Editing a minibinder against a bacterial dehydratase

A methionine at the very start of the target chain offered both a flexible nonpolar side chain and a loop backbone available for hydrogen bonds. It belonged to (3R)-hydroxymyristoyl-[acyl-carrier-protein] dehydratase from Flavonifractor plautii, the target of a 72-residue minibinder. All complexes here were modelled, and all outcomes were predictions rather than measurements.

Target sequence: MLDILPHREPMLFIDTVSRLVPGEEAVASFRARPELPCFAGHFPGTPVLPGVYTIEAAAQAADILMMTTERYAGKLPLFMGVREATFRRKILPGDTLEIHVSLLEEKTERAIAACRGQVFVEGVLAADLELRLAFR

Starting binder: SNLKIESREDLIRYLSEAIEGARESLRILRRKIRENPGDPEKVKRYFRKMINAYLFYRNLIEEILEAAAENQ

The two are predicted to dock like this:
Amino acid sequence: MLDILPHREPMLFIDTVSRLVPGEEAVASFRARPELPCFAGHFPGTPVLPGVYTIEAAAQAADILMMTTERYAGKLPLFMGVREATFRRKILPGDTLEIHVSLLEEKTERAIAACRGQVFVEGVLAADLELRLAFR
Amino acid sequence: SNLKIESREDLIRYLSEAIEGARESLRILRRKIRENPGDPEKVKRYFRKMINAYLFYRNLIEEILEAAAENQ
């Protein structure tokens, strides 16, 4: 399943993919394990998942979404940016991120895609993101 | 990191969700083909996406069954 992604530990932030419509939408999950090293420094005594980790997890879900199509299979996914990011609540150690990604726009000749990412914890929206990806 | 299947009810739930996901994915992709009747290249691309969706769900079901076996 995760053989689609070139990512490996410690930068693999997808545990499972539960739904996939290639090139259209996907649902993935990532458990923010209490053992993640970031929690020791972010923040001592008050561990919170850094927003950039949430962005990276959503970007990896979007990579899977796009790389399950022939056009982008086997290419290297590059994170090109975040057009918009809203964080609505803290994500804590032990939380499972349910990550919904969908294709917004694709520029096939440039191998560029814009995807929406919505991250839920226990059914409540924690982050809403617009991501830009390139495939080389 | 992964699936925890601790009961028969969990197993049935995960398998049912995977099967329903497969059905829905293929339904969406078939609709895309019907919406492009005069474009053989799009039809071919969507058909290949349907193959990829099938392979994804086949592998997912295999993972569910393997996870269930590991909890024996």

Each variant was made from the running best. Residues belong to the binder unless labelled as the target's.

1. N to L at position 71 made the binder a far better one by prediction, and was kept. Neither residue contacted the target steadily, so local contacts did not explain the gain. The binder shifted, with S25 settling against target L20, I28 reaching target R19, and Y46 hydrogen-bonding to target E24.

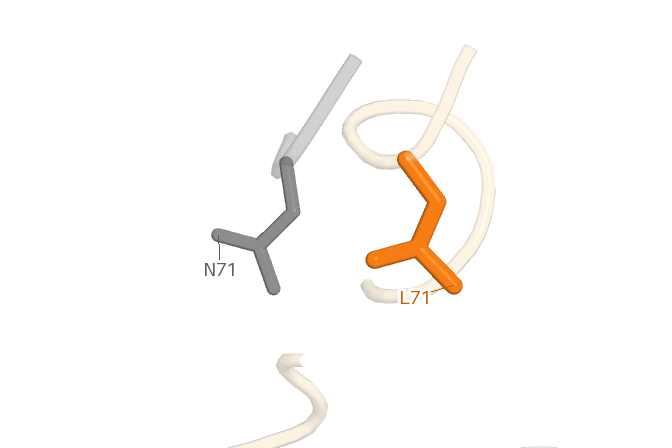
N to L at position 71, old side chain gray and new orange, with no target residue (blue in other close-ups) near enough to draw. In every panel, a dashed line is a polar contact in that particular model; the text goes by what most predictions agree on, which may be fewer bonds.

2. With A to I at position 18, Y to Q at 46 and F to W at 56, the running best was expected to remain far stronger. The variant could not be placed reliably. F56 had nestled among target M1, I4, V17, L20, I64 and T68, where tryptophan may have been too bulky.

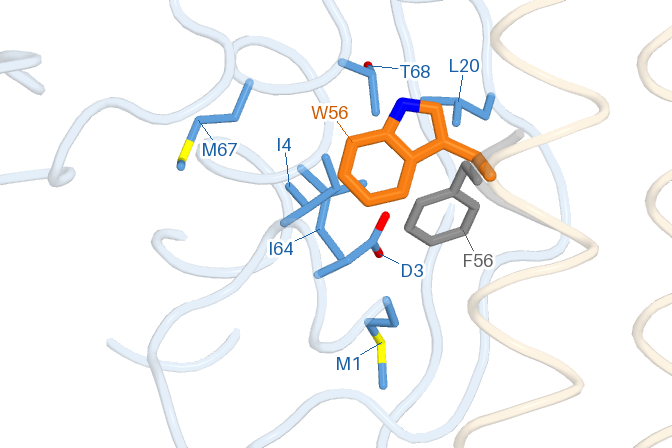
F to W at position 56, overlaid on the earlier pose near target M1, L20 and I64.

3. I to K at position 28, R to K at 45 and E to A at 63 were flagged as probably much looser than the running best. No dependable complex emerged. Lysine may have been repelled by target R19, which I28 had touched, and alanine could not reproduce E63's hydrogen bonds to the backbone of target M1 and L2.

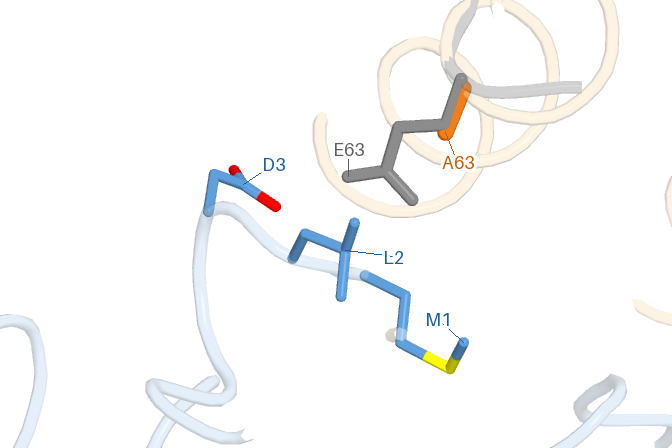
E to A at position 63, overlaid on the earlier pose near target M1, L2 and D3.

4. K to H at position 32, Y to F at 57 and E to Y at 63 made predicted binding far worse. Placement was uncertain. The edits removed groups behind K32's salt bridge to target E24 and Y57's hydrogen bond to the backbone of target V17, either of which may have mattered.

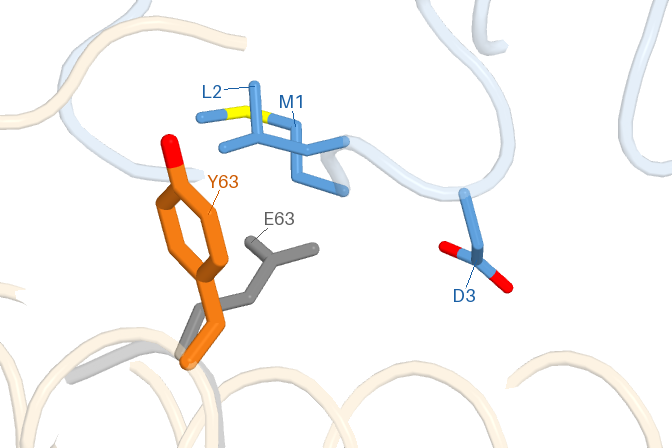
E to Y at position 63, overlaid on the earlier pose near target M1, L2 and D3.

5. With N to G at positions 52 and 59 and E to D at 63, the running best was predicted to be outperformed, and all three were kept. Hydrogen bonds to target T68, D3, M1 and L2 disappeared, while N2, L29 and A53 gained contacts. Less repulsion between position 63 and target D3 may have helped.

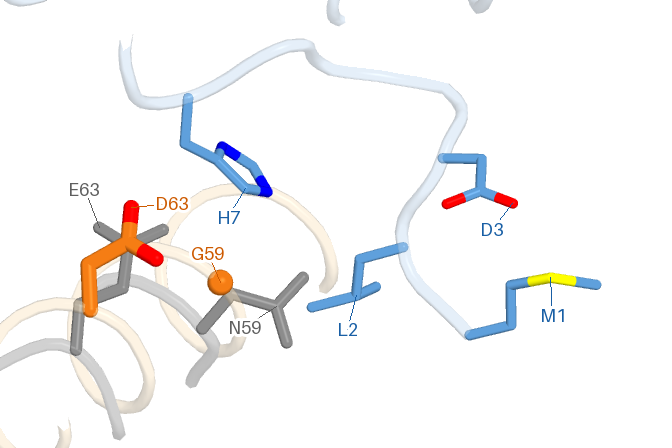
E to D at position 63 and N to G at 59, with target M1, L2, D3 and H7.

6. K to P at position 4, Y to K at 14 and L to E at 29 came out as probably far looser, with no trustworthy arrangement. Y14 had hydrogen-bonded to target D15 and R33. L29 had rested on target V21, a nonpolar neighbour unlikely to suit a carboxylate.

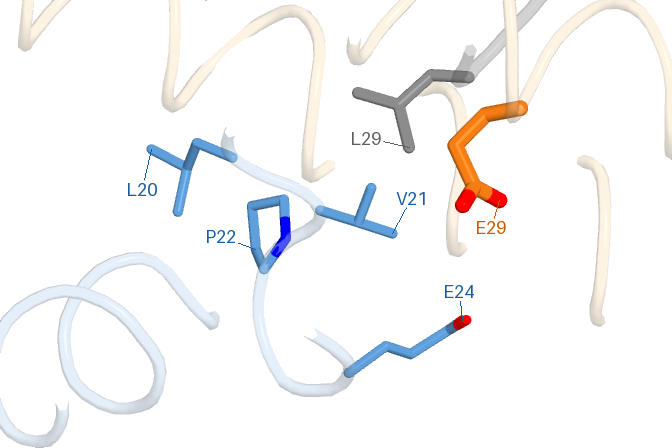
L to E at position 29, overlaid on the earlier pose near target V21, P22 and E24.

7. L to N at position 29, K to F at 49 and Y to R at 57 greatly weakened modelled binding and left the docking unresolved. Phenylalanine could not replace K49's salt bridge to target E24, and arginine perhaps fitted poorly where Y57 had covered target V17 and L20.

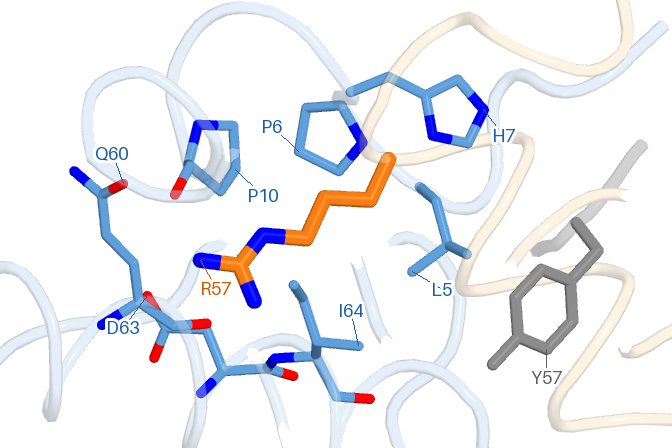
Y to R at position 57, overlaid on the earlier pose with target H7, Q60, D63 and I64.

8. Given N to G at position 2, Y to R at 14 and K to A at 49, the running best was expected to be outperformed, and these edits were carried forward. In a shifted pose, R14 formed a salt bridge with target D15, as did E6 with target R31 and R33. These pairings may have outweighed K49's lost bridge, while A49 still touched target P22.

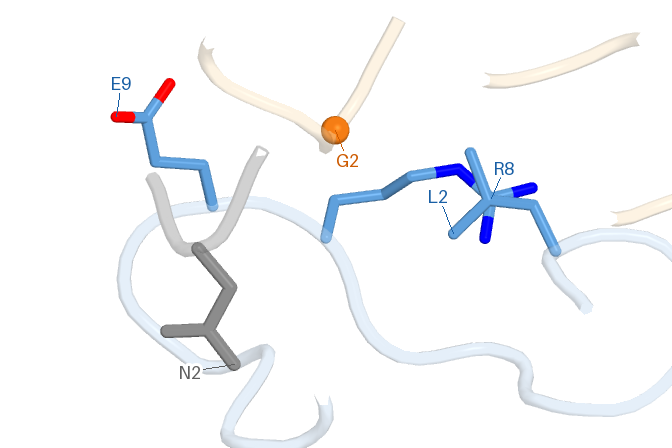
N to G at position 2, with the old binder overlaid on the new pose near target L2, R8 and E9.

9. A to I at position 18, Y to W at 46 and G to W at 59 were flagged as probably looser. W59 reached target H7 and M11, but W46 lacked tyrosine's hydrogen bond to target E24. The binder moved and lost the E6 and R14 salt bridges, perhaps costing more than the new packing repaid.

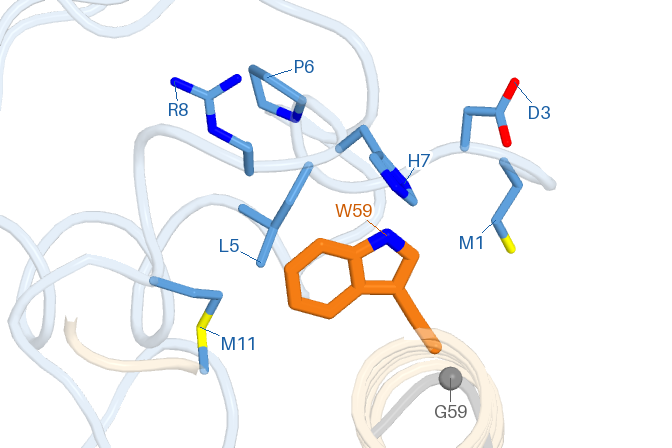
G to W at position 59, with target D3, H7 and M11.

10. S to W at position 25, I to E at 28 and Y to E at 57 made computed binding far worse. No convincing fit was found. S25 and Y57 had hydrogen-bonded to the target strand's backbone at L20 and V17, a close approach that added bulk and charge plausibly disrupted.

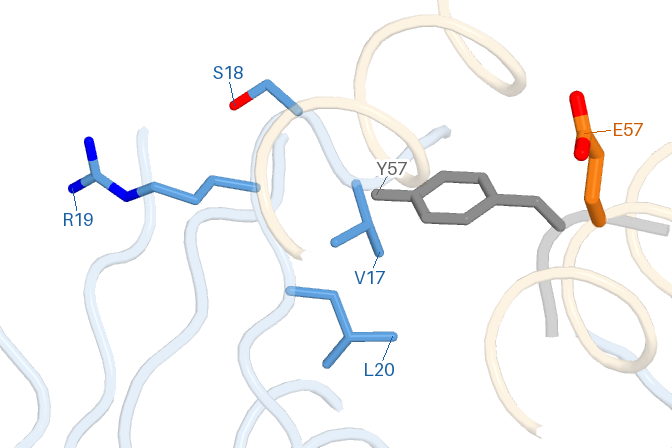
Y to E at position 57, overlaid on the earlier pose near target V17 through L20.

11. With L to Q at position 60, the running best was predicted to remain the better binder. Both side chains touched target M1. This isolated edit suggested that the methionine preferred a hydrocarbon neighbour to a polar amide, which is costly to take out of water.

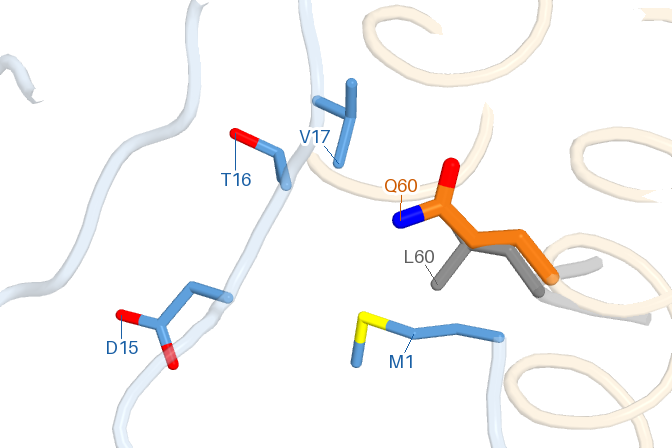
L to Q at position 60, with target M1, D15, T16 and V17.

12. G to Y at position 2, Y to I at 57 and G to I at 59 registered as probably much looser. Y2 met target P10, and I59 met target D3 and I4. However, I57 kept neither tyrosine's hydrogen bond nor its packing, and L60 left target M1, losses that apparently outweighed the additions.

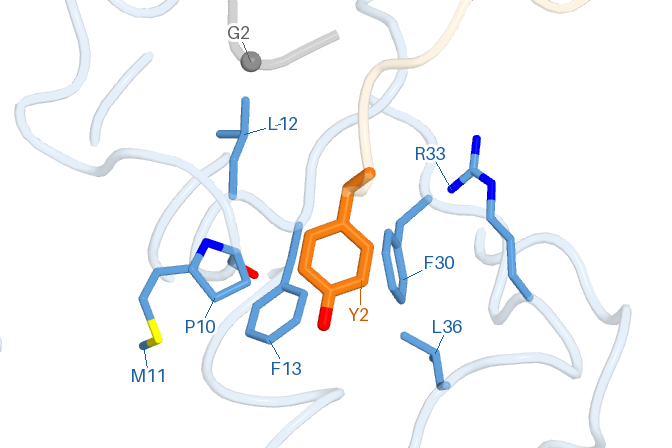
G to Y at position 2, with the old binder overlaid on the new pose near target P10, L12 and F13.

13. G to A at position 21, A to F at 49 and F to V at 56 sharply reduced predicted binding, leaving the pose doubtful. Valine was perhaps too short to fill F56's hydrophobic patch, although phenylalanine might also have crowded target P22.

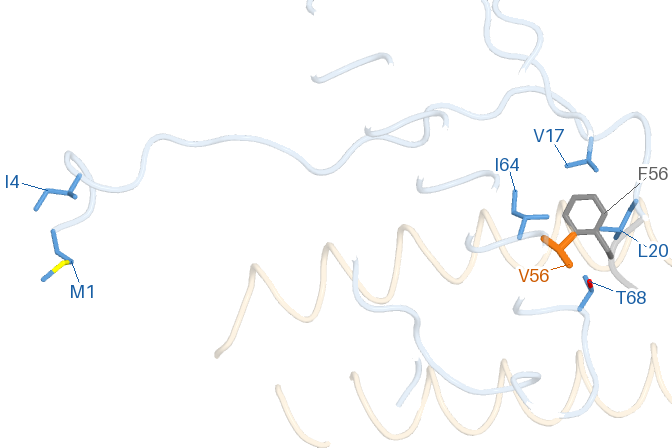
F to V at position 56, with target M1, I4, V17, L20, I64 and T68.

14. Given K to S at position 4, E to R at 24 and A to R at 49, the running best was expected to stay far ahead. R24 paired with target E25, and R49 with target E24 and E106. Yet the binder shifted and the E6 and R14 bridges broke, suggesting that salt bridges were not interchangeable.

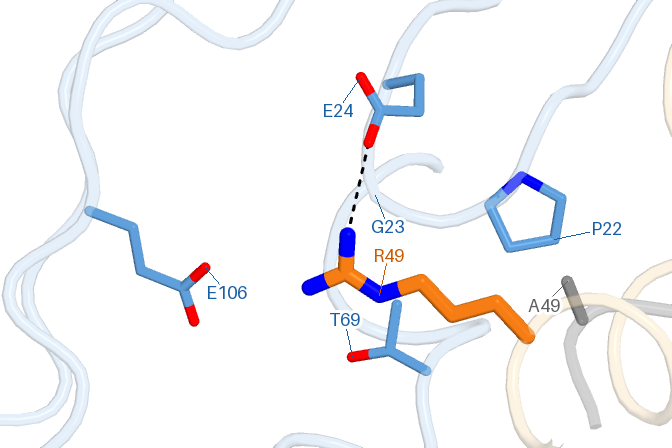
A to R at position 49, with target P22, E24, T69 and E106.

15. A to N at position 18, E to L at 24 and K to M at 32 were flagged as probably far looser, without a reliable pose. The first two positions had only grazed the target. Methionine could not keep K32's charge pairing with target E24, one possible cause.

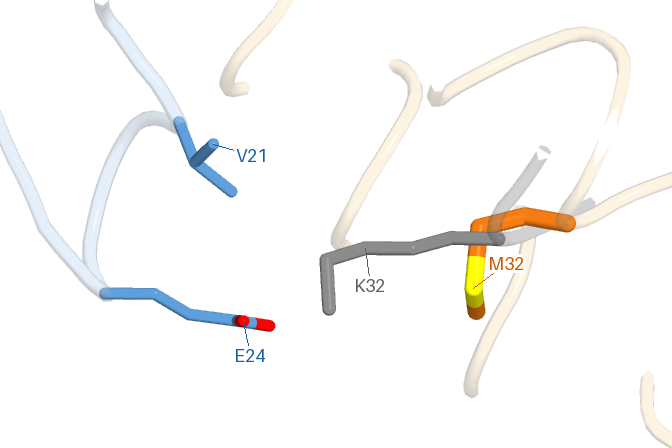
K to M at position 32, overlaid on the earlier pose near target V21 and E24.

16. G to N at position 2, L to A at 26 and A to Q at 49 made modelled binding much worse. Q49 hydrogen-bonded to target P22 and E24, but Y46 lost its bond to the latter and E6 its bridge to target R31. L26 had no lasting target contact and may have supported the binder's own fold.

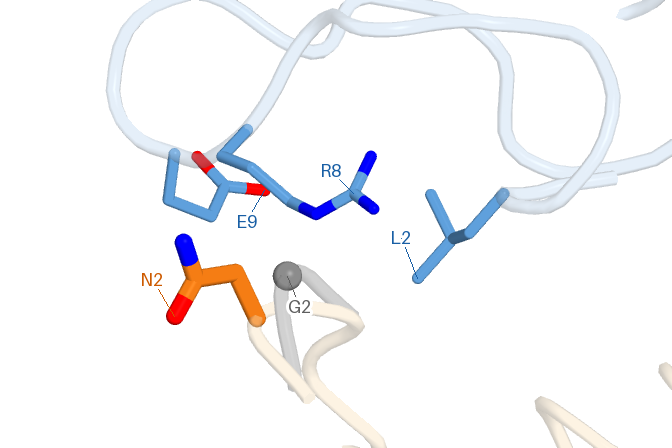
G to N at position 2, with target L2, R8 and E9.

17. With E to D at position 17, the running best was about matched in predicted binding, and it stayed in place. The shorter aspartate only brushed target T16, where glutamate had packed, suggesting that this contact contributed little.

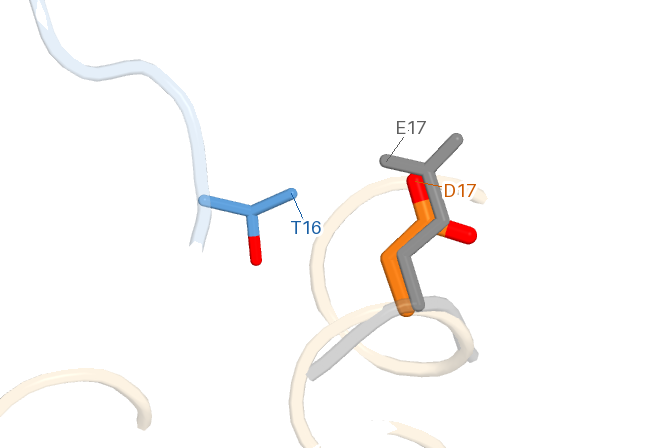
E to D at position 17, with target T16.

18. R to Q at position 14, L to W at 29 and A to W at 49 came out as probably much looser. The complex was poorly defined. Glutamine lacked the charge to pair with target D15, and the tryptophans may have crowded the region around target P22.

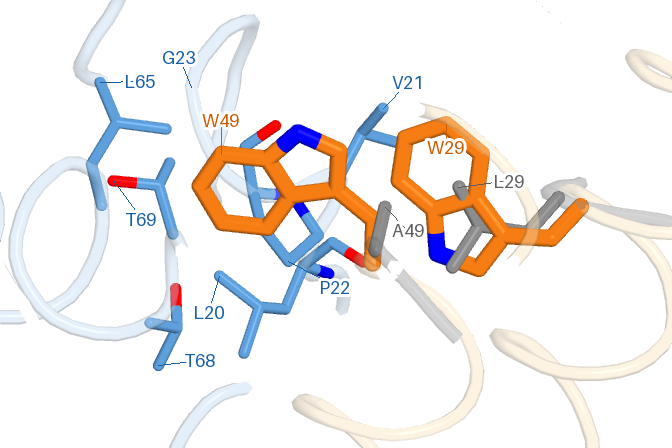
A to W at position 49 and L to W at 29, overlaid on the earlier pose near target V21, P22 and T69.

19. R to Y at position 14, I to T at 28 and F to L at 56 made predicted binding far worse, with no secure placement. Tyrosine had been tolerated at 14 earlier, so the smaller side chains at 28 and 56 were plausible causes, though neither was tested alone.

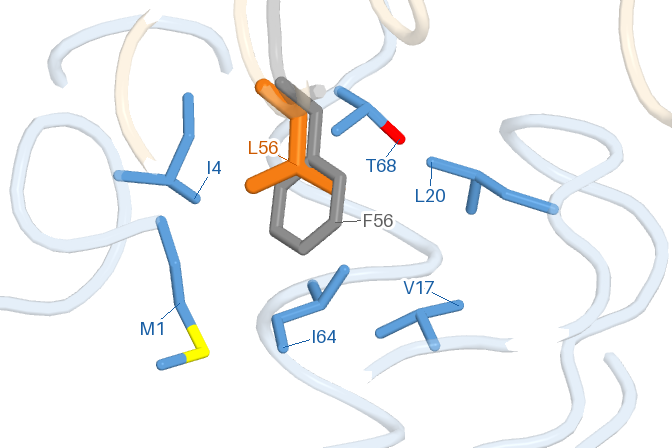
F to L at position 56, overlaid on the earlier pose near target M1, V17, L20 and I64.

The best design overall was variant 8, which also carried the edits of variants 1 and 5. It was predicted to bind far better than the start, through a confidently modelled interface.

Final binder: SGLKIESREDLIRRLSEAIEGARESLRILRRKIRENPGDPEKVKRYFRAMIGAYLFYRGLIEDILEAAAELQ

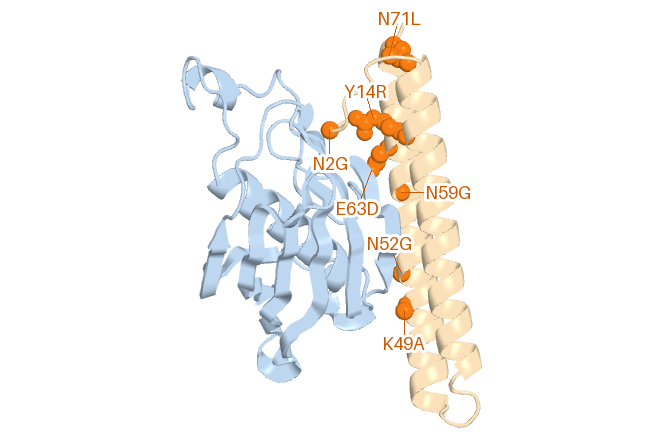
The final complex, target pale blue and binder pale orange, with side chains that differ from the start as orange spheres.

The predictions favored a nonpolar centre, with F56 in the patch around target M1, V17, L20 and I64, L60 against target M1, I28 against target R19 and V21, and small alanines at 49 and 53 against target P22. The hydroxyls of S25 and Y57 bonded to the target strand's backbone, and in the final model D63 reached the backbone of target M1 and L2. Complementary polar groups completed the interface: E6 with target R31 and R33, R14 with target D15, R48 with target E70, and K32, R45 and Y46 with target E24.

Most edits came in groups, so individual preferences remained tentative. The predictions favored keeping L71 and avoiding a polar residue at 60, replacements for F56 or Y57, bulk at 49, and new contacts gained at the expense of the E6 and R14 salt bridges.